The target is a cytoplasmic protein from Bacilli, and the binder is an antibody Fv, with residues numbered sequentially along each chain.

Target sequence: MEHPINAGLDYGYTLLLSMFAREVVVSGCMTQFGLKHANQFNQFNFASDIMEPFRPLVDKIVYENRNQPFPKIKRELFTLFSDTFVYNGKEMYLTNIVSDYTKKVVKALNNEGKGVPEFRI

Starting binder, the first baseline: VH: QVQLVESGGGVVQPGRSLRLSCAASGFTFFQYMMHWVRQTTGKGLEWVAIIGLDGNGKYYADSVKGRLTISRDNSKNTLYLQMNSLRVEDTALYYCARSYLDFPLAVDVIDIWGQGTMVTVSS VL: DIQMTQSPSTLSASVGDRVTITCRASQSIDDDLAWYQQKPGKAPNLLIYKADTLQSGVPSRFSGSGSGTEFTLTISSLQPDDFATYYCQQTYDLFTFGQGTRVEIK

Predicted starting complex, target first:
């Protein structure tokens, strides 16, 4: 039998990473960094790095449901995409938060804006 | 334009090994979970394994645990299946398959299949 | 593990017929069920996921229903292109396919 907590974390991080990976590709950030550092930039590693502040969203759901079988943990992880979260003083869907966060991180790396935005549970 | 192409199948004796490869093109490979699924005339479709985006999160059907290993190389857009200690029962057409994620319906449902590579295990 | 049983195993029908295929799970799988179509010599194609959501590009004569342990795939008016084998798959806890239903011309 699969360990439900490990399976839940693997699945939740996969969902989150796929969201960041899509936003990194859509934003064109590889092209922006590629003009200066083409051989040093990896879209996957960048998506993984900028996802780090959001991992606790997955951790919380898996922990709160740690006594449930994996299918129930998986069901609860889907609430990441239907619930809202507070971001910059507003309630927003996670997909919109990830989009805005990724754009602001890219701006910060290019010295075009404020520092990296903060995301907390 | 989305395409999955399997290779590495062949005829082998029981107890031997094979390594299957699946070349992906036309989509951003590292954004997707990937599967191996096999098919026989007698048993139809049988799920074999899934792997997460980063090469972690590997899960297997009970019938293949300990003998088959799924892996991926995102830099080469390639999925692999290492098949050890092969049995006659492993004889099948092996498909590479892509998992679809439809947020907020986010499901690990296969939306794209390759054409398969044939593995025959016989004396 | 979760067993998926399809009925019937083989079905003979004429063009224009309404066709219904049933898939039963050995335990509740909520709505985590997909349907695939496979023609001879070809890879399967996804038709429906989450029990009732039609995949893009799939004709509207296909529909799915059910939740829990009993699910149906319906073809409202069978077309020549629909003679194929159909598989259900649970995605609730890992993955299991049904044994398939072959739809044949009468």
């Amino acid at each position: 039998m699969e360990h439900p907590i490990n399976a839940g974390l693997d699945y939740g991080y996969t969902l989150l990473l796929s969201m960041f990976a899509r936003e990194v590709v859509v934003s064109g950030c590889m092209t922006q960094f590629g003009l200066k550092h083409a051989n040093q930039f990896n879209q996957f590693n960048f998506a993984s790095d900028i996802m780090e502040p959001f991992r606790p969203l997955v951790d919380k759901i898996v922990y709160e449901n740690r006594n449930q079988p994996f299918p129930k943990i998986k069901r609860e992880l889907f609430t990441l995409f239907s619930d809202t979260f507070v971001y910059n003083g507003k309630e927003m869907y996670l997909t919109n938060i990830v989009s805005d966060y990724t754009k602001k991180v890219v701006k910060a790396l290019n010295n075009e804006g404020k520092g990296v935005p903060e995301f907390r549970i | 334009q989305v395409q999955l192409v399997e290779s590495g199948g062949g005829v082998v004796q029981p107890g031997r090994s094979l390594r299957l490869s699946c070349a992906a093109s036309g989509f951003t490979f590292f954004q997707y979970m990937m599967h191996w699924v096999r098919q026989t005339t007698g048993k139809g479709l049988e799920w074999v394994a899934i792997i997460g985006l980063d090469g972690n999160g590997k899960y297997y059907a009970d019938s293949v645990k300990g003998r088959l290993t799924i892996s991926r190389d995102n830099s080469k857009n390639t999925l692999y299946l290492q098949m050890n200690s092969l049995r006659v029962e492993d004889t099948a057409l092996y498909y590479c398959a892509r998992s679809y994620l439809d947020f907020p319906l986010a499901v690990d449902v296969i939306d794209i299949w390759g054409q398969g590579t044939m593995v025959t295990v016989s004396s | 593990d979760i067993q998926m049983t399809q009925s019937p195993s083989t079905l003979s029908a004429s063009v224009g017929d309404r066709v219904t295929i049933t898939c039963r799970a050995s335990q509740s799988i909520d709505d985590d069920l997909a349907w695939y179509q496979q023609k001879p010599g070809k890879a399967p194609n996804l038709l429906i996921y989450k029990a009732d959501t039609l995949q893009s590009g799939v004709p509207s004569r296909f529909s799915g229903s059910g939740s829990g342990t009993e699910f149906t795939l319906t073809i409202s008016s069978l077309q020549p292109d629909d003679f194929a084998t159909y598989y259900c798959q649970q995605t609730y806890d890992l993955f299991t396919f049904g044994q398939g239903t072959r739809v044949e011309i009468k």

Everything here is computed, not measured: the structures are modelled, and each outcome is a prediction drawn from how a model rates the interface.

## Step 1: heavy-chain F30N

True or false: the heavy-chain change F30N is predicted to strengthen binding to the target. F30 sits in CDR-H1, where its aromatic ring lies against the target's A21, V25, Q43 and F44.

False; binding is predicted to get far weaker, and the baseline stays as it is. The model finds no reliable placement for N30, so there are no new contacts to describe. A likely reason is that asparagine, small and polar, is a poor replacement for a large greasy ring in a mostly nonpolar pocket.

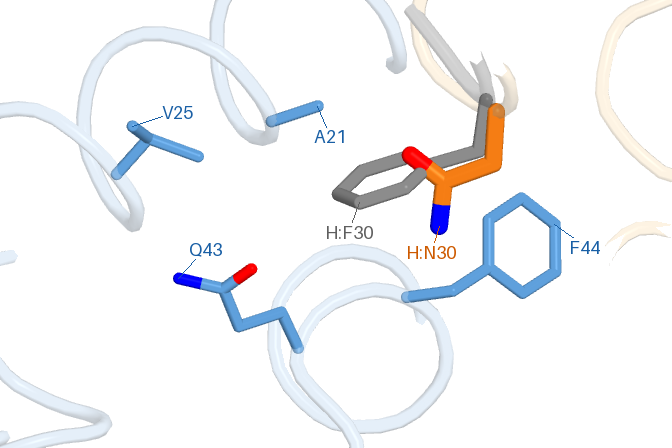
Heavy-chain F30N, with the old side chain in gray, the new one in orange and the target's A21, V25, Q43 and F44 in blue; the variant is laid onto the earlier design's pose. The close-ups each come from a single predicted structure, whose polar contacts are dashed; the text goes by what most predictions agree on, which may be fewer bonds.

## Step 2: heavy-chain Q31L and light-chain D30E

Tell me whether heavy-chain Q31L and light-chain D30E, made together, leave the binder binding the target better or worse than the baseline, as predicted. Q31, in CDR-H1, rests on the target's A21 and its side chain hydrogen-bonds to that residue's backbone. D30, in CDR-L1, forms a salt bridge with the target's R75.

Better, by prediction, and both changes carry forward into a new baseline. L31 now touches A21, R22 and V25, while E30 keeps the salt bridge with R75. Elsewhere, heavy-chain D108 loses its salt bridge with the target's K74. Leucine's nonpolar side chain plausibly suits A21 and V25, but the two changes arrive together, so neither can claim the gain.

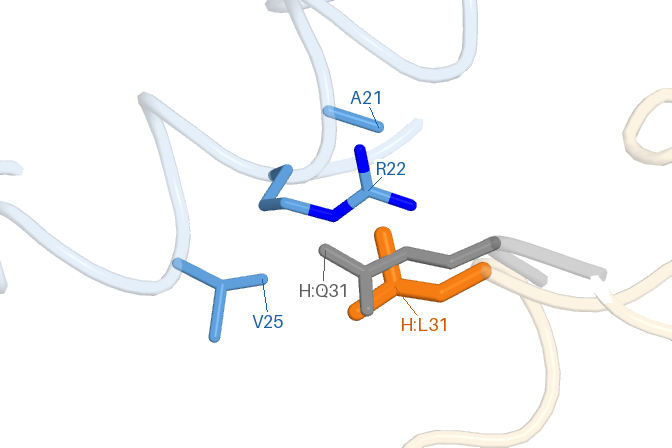
Heavy-chain Q31L beside the target's A21, R22 and V25.

## Step 3: heavy-chain Y59L and light-chain D32P

How do heavy-chain Y59L and light-chain D32P, together, alter the way the binder is predicted to recognise the target? Y59, in CDR-H2, lies against the target's E2, A7 and D10 and hydrogen-bonds to D10. D32, in CDR-L1, forms a salt bridge with R75.

Predicted recognition worsens by a large margin, and the baseline stays. Neither L59 nor P32 gets a trustworthy position in the model. Leucine cannot make tyrosine's side-chain hydrogen bond and proline cannot carry aspartate's charge, so both losses may matter, but this step cannot divide the blame.

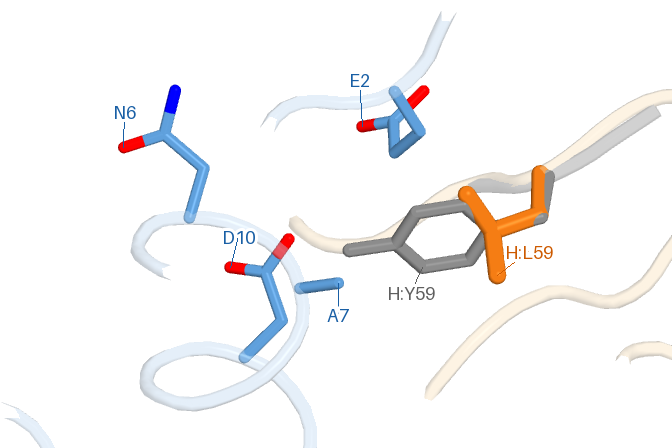
Heavy-chain Y59L with the target's E2, N6, A7 and D10, the variant laid onto the earlier design's pose.

## Step 4: heavy-chain Y59D

True or false: the heavy-chain change Y59D, made alone, is predicted to strengthen binding to the target. The baseline still has Y59 against the target's E2, A7 and D10, with its hydrogen bond to D10.

False; predicted binding is essentially unchanged, and the baseline keeps its tyrosine. D59 makes no lasting contact with the target. That is a surprise, since aspartate puts a negative charge in a neighbourhood that already holds E2 and D10, and the contacts do not explain why so little is lost. It does suggest that losing Y59's contacts need not, by itself, be ruinous.

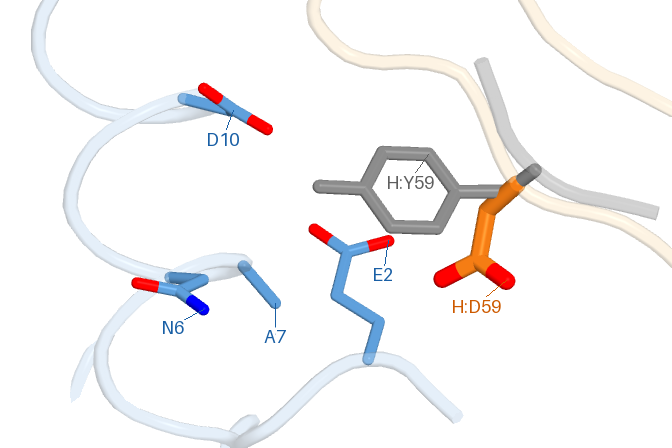
Heavy-chain Y59D with the target's E2, N6, A7 and D10.

## Step 5: heavy-chain L53T

Tell me whether heavy-chain L53T leaves the binder with better or worse predicted binding than the baseline. L53, in CDR-H2, rests on the target's L17 and S18.

Worse, the model predicts, so leucine stays. T53 leaves L17 and S18 and touches T14 instead. Around it, heavy-chain T28 picks up Q40, but heavy-chain L31 lets go of V25 and light-chain Y92 loses a backbone hydrogen bond to K74. Threonine is smaller and more polar than leucine, which probably makes it a weaker partner for L17.

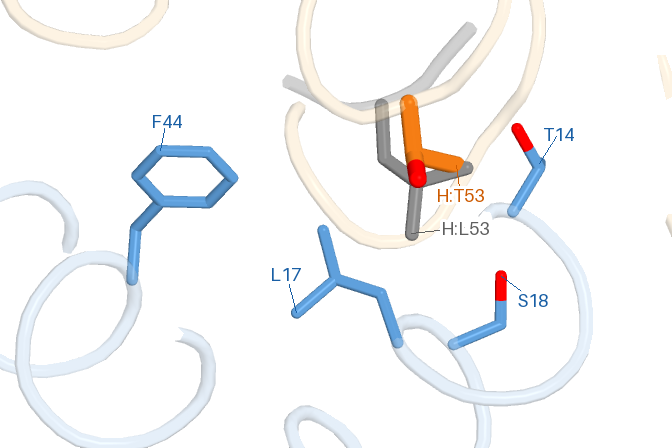
Heavy-chain L53T among the target's T14, L17, S18 and F44.

## Step 6: heavy-chain D108V and light-chain D93Y

How do heavy-chain D108V and light-chain D93Y, together, alter the way the binder is predicted to recognise the target? In this baseline D108, in CDR-H3, only grazes the target's Y11, and D93, in CDR-L3, sits against P71.

Predicted recognition worsens, and neither change is kept. V108 still only grazes Y11, while Y93 moves from P71 to F70. Light-chain D32 trades its salt bridge with R75 for one with K74, and light-chain K50 no longer sits close to the like-charged R75. Both changes remove a negative charge from a binder facing several basic target residues, which may be the cost, though the step cannot say which loss counts.

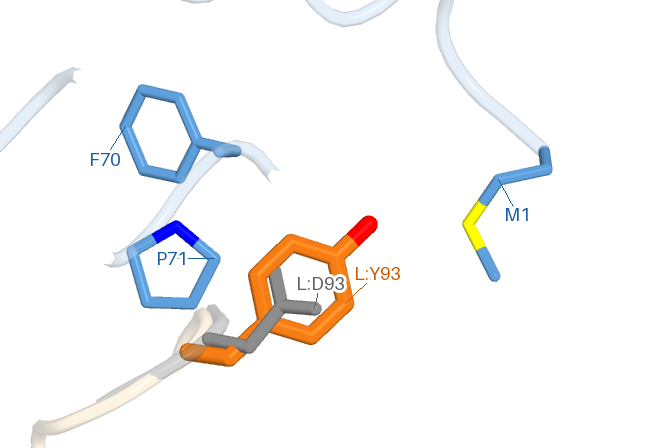
Light-chain D93Y with the target's M1, F70 and P71.

## Step 7: heavy-chain F30H

True or false: the heavy-chain change F30H is predicted to strengthen binding to the target. F30 still touches A21, V25, Q43 and F44, and histidine, like phenylalanine, has an aromatic ring.

False; binding is predicted to become far weaker, and F30 remains in the baseline. H30 keeps only F44. Heavy-chain L53 gains contact with F44 and heavy-chain Y59 with F70, yet these do not make up the difference. Histidine's ring is smaller and more polar than phenylalanine's, so an aromatic ring alone does not seem to be enough here.

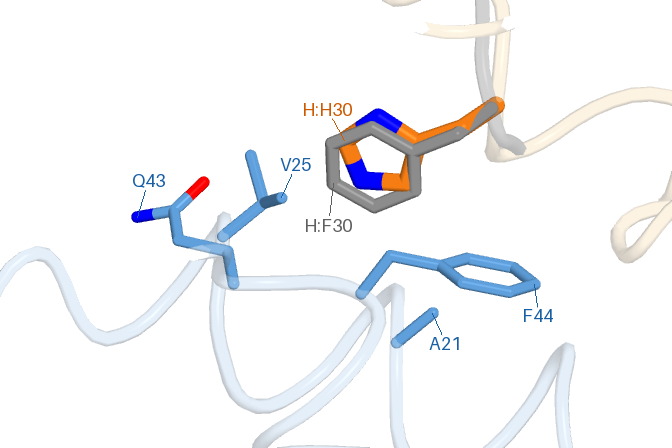
Heavy-chain F30H with the target's A21, V25, Q43 and F44.

## Step 8: heavy-chain L101I and light-chain D52S

Tell me whether heavy-chain L101I and light-chain D52S, together, leave the binder with better or worse predicted binding than the baseline. L101, in CDR-H3, touches the target's L15. D52, in CDR-L2, has no lasting contact with the target.

Better, according to the prediction, and both changes join the baseline. I101 holds L15 and adds F78, while S52 stays without a lasting contact. The extra nonpolar contact offers a plausible reason, but D52S is never tried alone, so its share remains unknown.

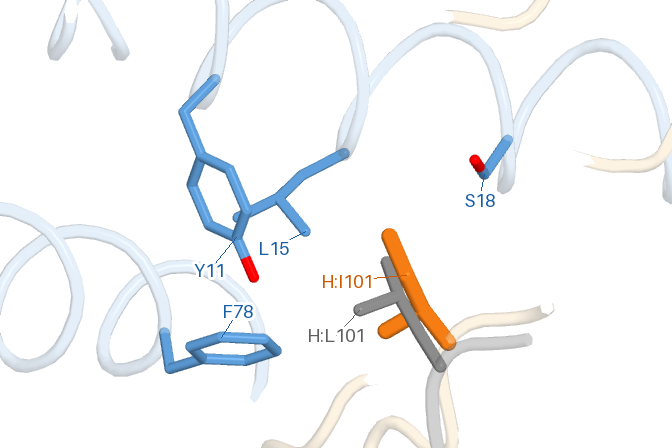
Heavy-chain L101I near the target's Y11, L15, S18 and F78.

## Step 9: heavy-chain G52Y

How does heavy-chain G52Y alter the way the binder is predicted to recognise the target? G52, in CDR-H2, has no side chain to offer and comes only marginally near the target's T14.

Predicted recognition improves, and since this change is made alone, the gain belongs to it. Y52 now lies against D10, Y11 and T14. Heavy-chain L53 gains a backbone hydrogen bond to T14, and heavy-chain D108 regains a salt bridge with K74. In exchange, heavy-chain M33 leaves T14, and Y59's side chain gives up a hydrogen bond to the backbone of A7. The likely reason is that a large aromatic side chain fills space that glycine leaves empty. Y52 enters the baseline.

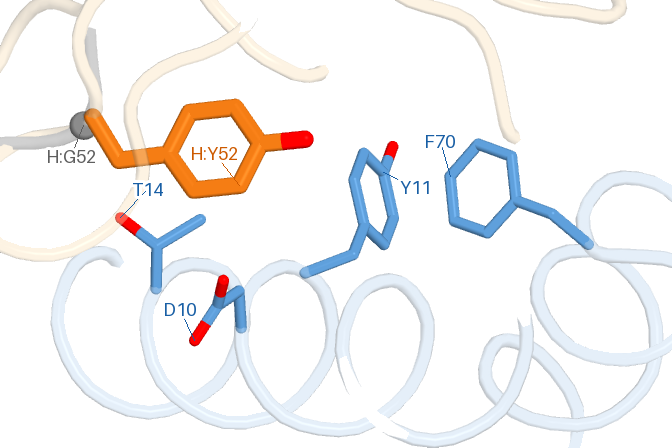
Heavy-chain G52Y with the target's D10, Y11, T14 and F70.

## Step 10: heavy-chain L53I and heavy-chain G57D

True or false: the heavy-chain changes L53I and G57D, together, are predicted to strengthen binding to the target. Both lie in CDR-H2. L53 touches L17 and S18 and makes a backbone hydrogen bond to T14; G57 is only marginally near D10.

False; predicted binding is essentially unchanged, and the baseline stays. I53 keeps L17 and S18 and reaches F44, but its hydrogen bond to T14 is gone. D57 rests against D10 despite their like charges, and heavy-chain D54 lets go of L17. Isoleucine is about as nonpolar as leucine, which may be why the pair holds level where threonine at 53 did not.

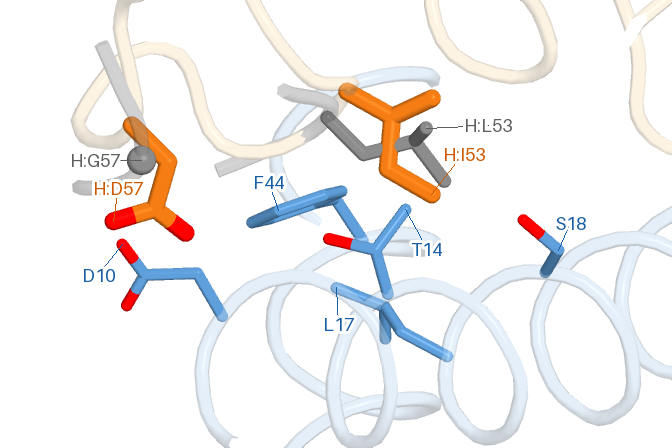
Heavy-chain L53I and G57D with the target's D10, T14, L17, S18 and F44.

## Step 11: heavy-chain V107T and light-chain T91I

Tell me whether heavy-chain V107T and light-chain T91I, together, leave the binder with better or worse predicted binding than the baseline. V107, in CDR-H3, comes only marginally near the target's F78. T91, in CDR-L3, gives a backbone hydrogen bond to K74.

Neither; predicted binding looks about equal, and the baseline stays. T107 is still marginal to F78, and I91 keeps the hydrogen bond to K74, as it can, because the bond comes from the backbone and not the side chain. Heavy-chain P104 gains F81, while heavy-chain F103 loses S18 and D108 loses its salt bridge with K74.

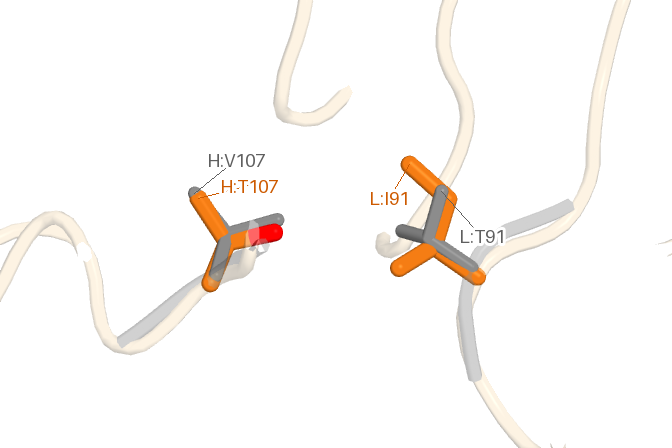
Light-chain T91I and heavy-chain V107T, with no target residue close enough to be drawn.

## Step 12: heavy-chain L31F and heavy-chain F103L

How do heavy-chain L31F and F103L, together, alter the way the binder is predicted to recognise the target? L31, in CDR-H1, touches A21, R22 and V25. F103, in CDR-H3, spreads over L15, S18, M19, R22 and F81.

Predicted recognition is about unchanged, and neither change is kept. F31 keeps all three neighbours and adds a backbone hydrogen bond to R22. L103 touches only F78 and F81, heavy-chain F30 loses Q43, and I101 loses its backbone hydrogen bond to R22. Both new residues remain nonpolar, which may help the pair hold level.

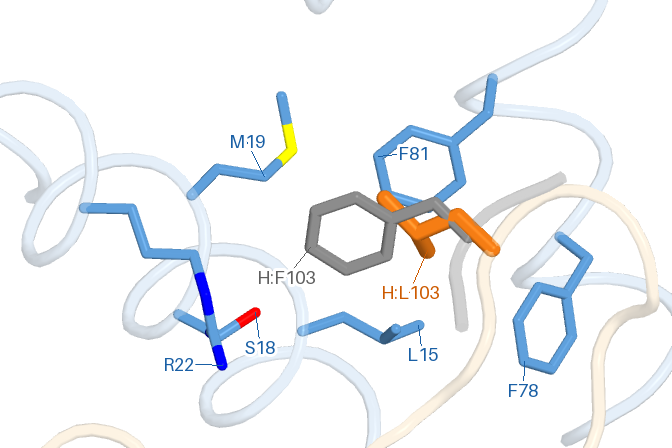
Heavy-chain F103L with the target's L15, S18, M19, R22, F78 and F81.

## Step 13: heavy-chain F103Y and light-chain D32V

True or false: heavy-chain F103Y and light-chain D32V, together, are predicted to strengthen binding to the target. F103 has the same broad set of neighbours as before, and D32 holds its salt bridge with R75.

False; predicted binding is essentially unchanged, and the baseline stays. Y103 keeps L15, M19 and F81, and adds hydrogen bonds to S18 and to the backbone of M19. V32 is only marginally near R75, having no charge to offer it. Backbone hydrogen bonds from heavy-chain I101 to R22 and A106 to R75 also disappear. Tyrosine's new bonds may offset the lost salt bridge, but the pair does not settle it.

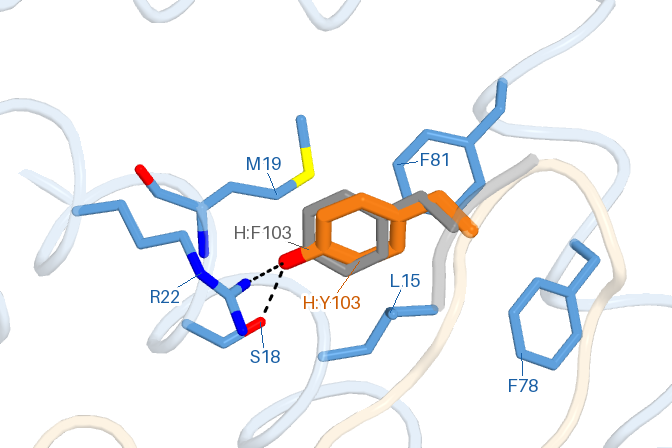
Heavy-chain F103Y with the target's L15, S18, M19, R22, F78 and F81.

## Step 14: heavy-chain Y100T

Tell me whether heavy-chain Y100T leaves the binder with better or worse predicted binding than the baseline. Y100, in CDR-H3, comes only marginally near the target's R22.

Neither; the two are predicted to bind about equally, and Y100 stays. T100 has no lasting contact. Nearby, heavy-chain I101 loses F78 and F103 loses L15 and S18. Little was at stake at position 100 itself, but the contacts do not explain why those neighbouring losses cost so little.

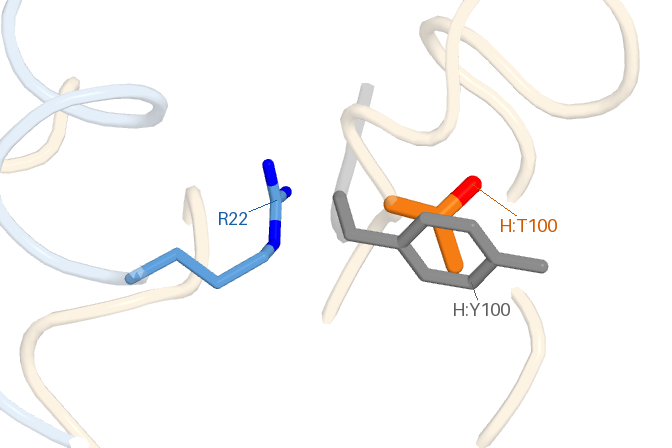
Heavy-chain Y100T with the target's R22.

## Step 15: heavy-chain F103M and heavy-chain A106K

How do heavy-chain F103M and A106K, together, alter the way the binder is predicted to recognise the target? F103 covers L15, S18, M19, R22 and F81. A106, also in CDR-H3, touches F78 and gives a backbone hydrogen bond to R75.

Predicted recognition is about unchanged, and the baseline stays. M103 keeps L15 and F81; K106 keeps F78 but loses the bond to R75. Heavy-chain L31 drops V25, I101 its backbone hydrogen bond to R22, and D108 its contact with Y11. Methionine is still large and nonpolar, which may soften the loss of the ring.

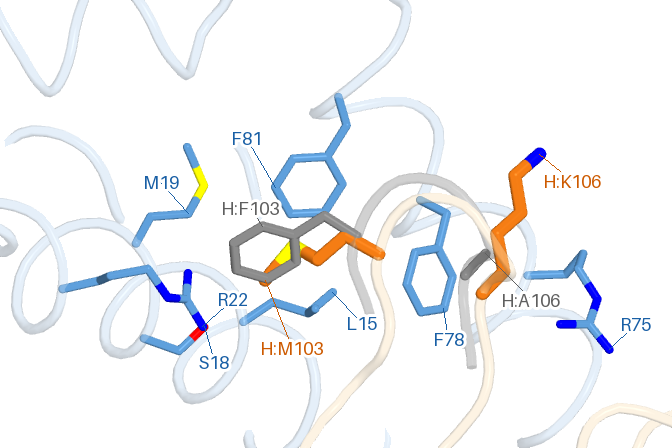
Heavy-chain F103M and A106K with the target's L15, S18, M19, R22, R75, F78 and F81.

## Step 16: heavy-chain D54S and heavy-chain G57A

True or false: heavy-chain D54S and G57A, together, are predicted to strengthen binding to the target. Both are in CDR-H2, where D54 touches L17 and F44 and G57 is only marginally near D10.

False; predicted binding is essentially unchanged, and neither change is kept. S54 holds F44 but not L17, and A57 now rests on D10. Heavy-chain M33 regains T14, while L53 loses its backbone hydrogen bond there. D54 has no salt bridge to lose, so giving up its charge may cost little.

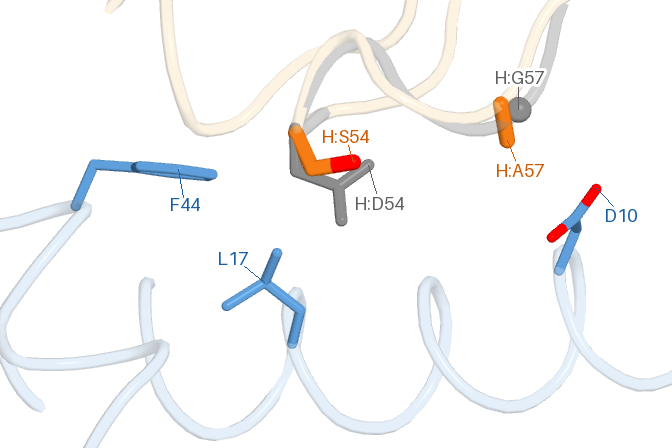
Heavy-chain D54S and G57A with the target's D10, L17 and F44.

## Step 17: heavy-chain D108E

Tell me whether heavy-chain D108E leaves the binder with better or worse predicted binding than the baseline. D108 now touches and hydrogen-bonds to Y11 and forms a salt bridge with K74.

Neither; predicted binding looks about equal, and D108 stays. E108 keeps all of these interactions, probably because it carries the same negative charge. Heavy-chain I101 loses Y11 and its backbone hydrogen bond to R22, and F103 loses S18.

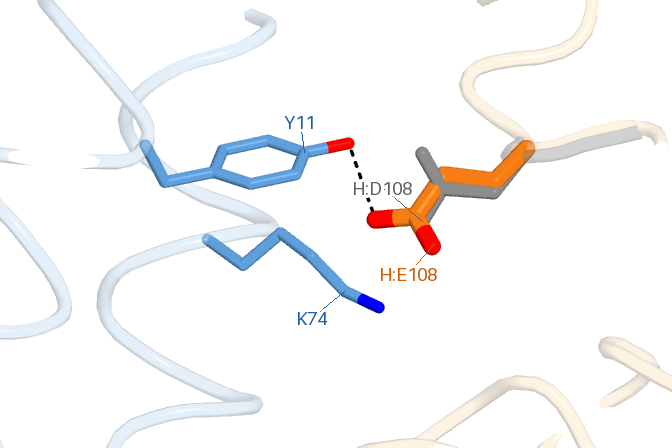
Heavy-chain D108E with the target's Y11 and K74.

## Which design comes out ahead?

The baseline from step 9 is the overall best, predicted to bind far better than the start. It carries heavy-chain Q31L, G52Y and L101I, and light-chain D30E and D52S.

Final binder: VH: QVQLVESGGGVVQPGRSLRLSCAASGFTFFLYMMHWVRQTTGKGLEWVAIIYLDGNGKYYADSVKGRLTISRDNSKNTLYLQMNSLRVEDTALYYCARSYIDFPLAVDVIDIWGQGTMVTVSS VL: DIQMTQSPSTLSASVGDRVTITCRASQSIEDDLAWYQQKPGKAPNLLIYKASTLQSGVPSRFSGSGSGTEFTLTISSLQPDDFATYYCQQTYDLFTFGQGTRVEIK

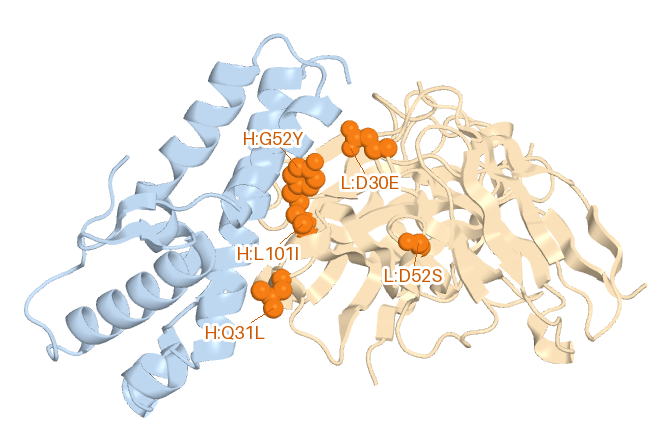
The whole final complex, with the target in pale blue, the binder in pale orange and the side chains that differ from the start as orange spheres.

## What does this target want from a binder?

Above all, the predictions favor nonpolar side chains from the heavy chain against the target's helices. Position 30 is the clearest case: phenylalanine is strongly preferred, and both asparagine and histidine are predicted to cost a great deal. Position 53 favors leucine over threonine, and isoleucine holds level alongside G57D. Position 52 favors tyrosine over glycine. Leucine at 31 and isoleucine at 101 belong to improved designs, but each arrives with a light-chain change, so their own shares are unproven. Position 103 looks tolerant: leucine, tyrosine and methionine all hold level, each with a partner change.

The target's K72, K74 and R75 call for acidic side chains. Light-chain E30 and D32 and heavy-chain D108 answer them, and glutamate serves as well as aspartate at 108. No single salt bridge is shown to be essential, since D32V holds level beside F103Y. Still, removing the acids at heavy-chain 108 and light-chain 93 together is predicted to weaken binding.

What is best avoided is a polar residue at heavy-chain 30 or threonine at 53. The pairing of Y59L with D32P is also predicted to do badly, though Y59D alone holds level, so the cause stays open. Heavy-chain 100 appears to matter little, as do 54 and 57 in the combinations tried.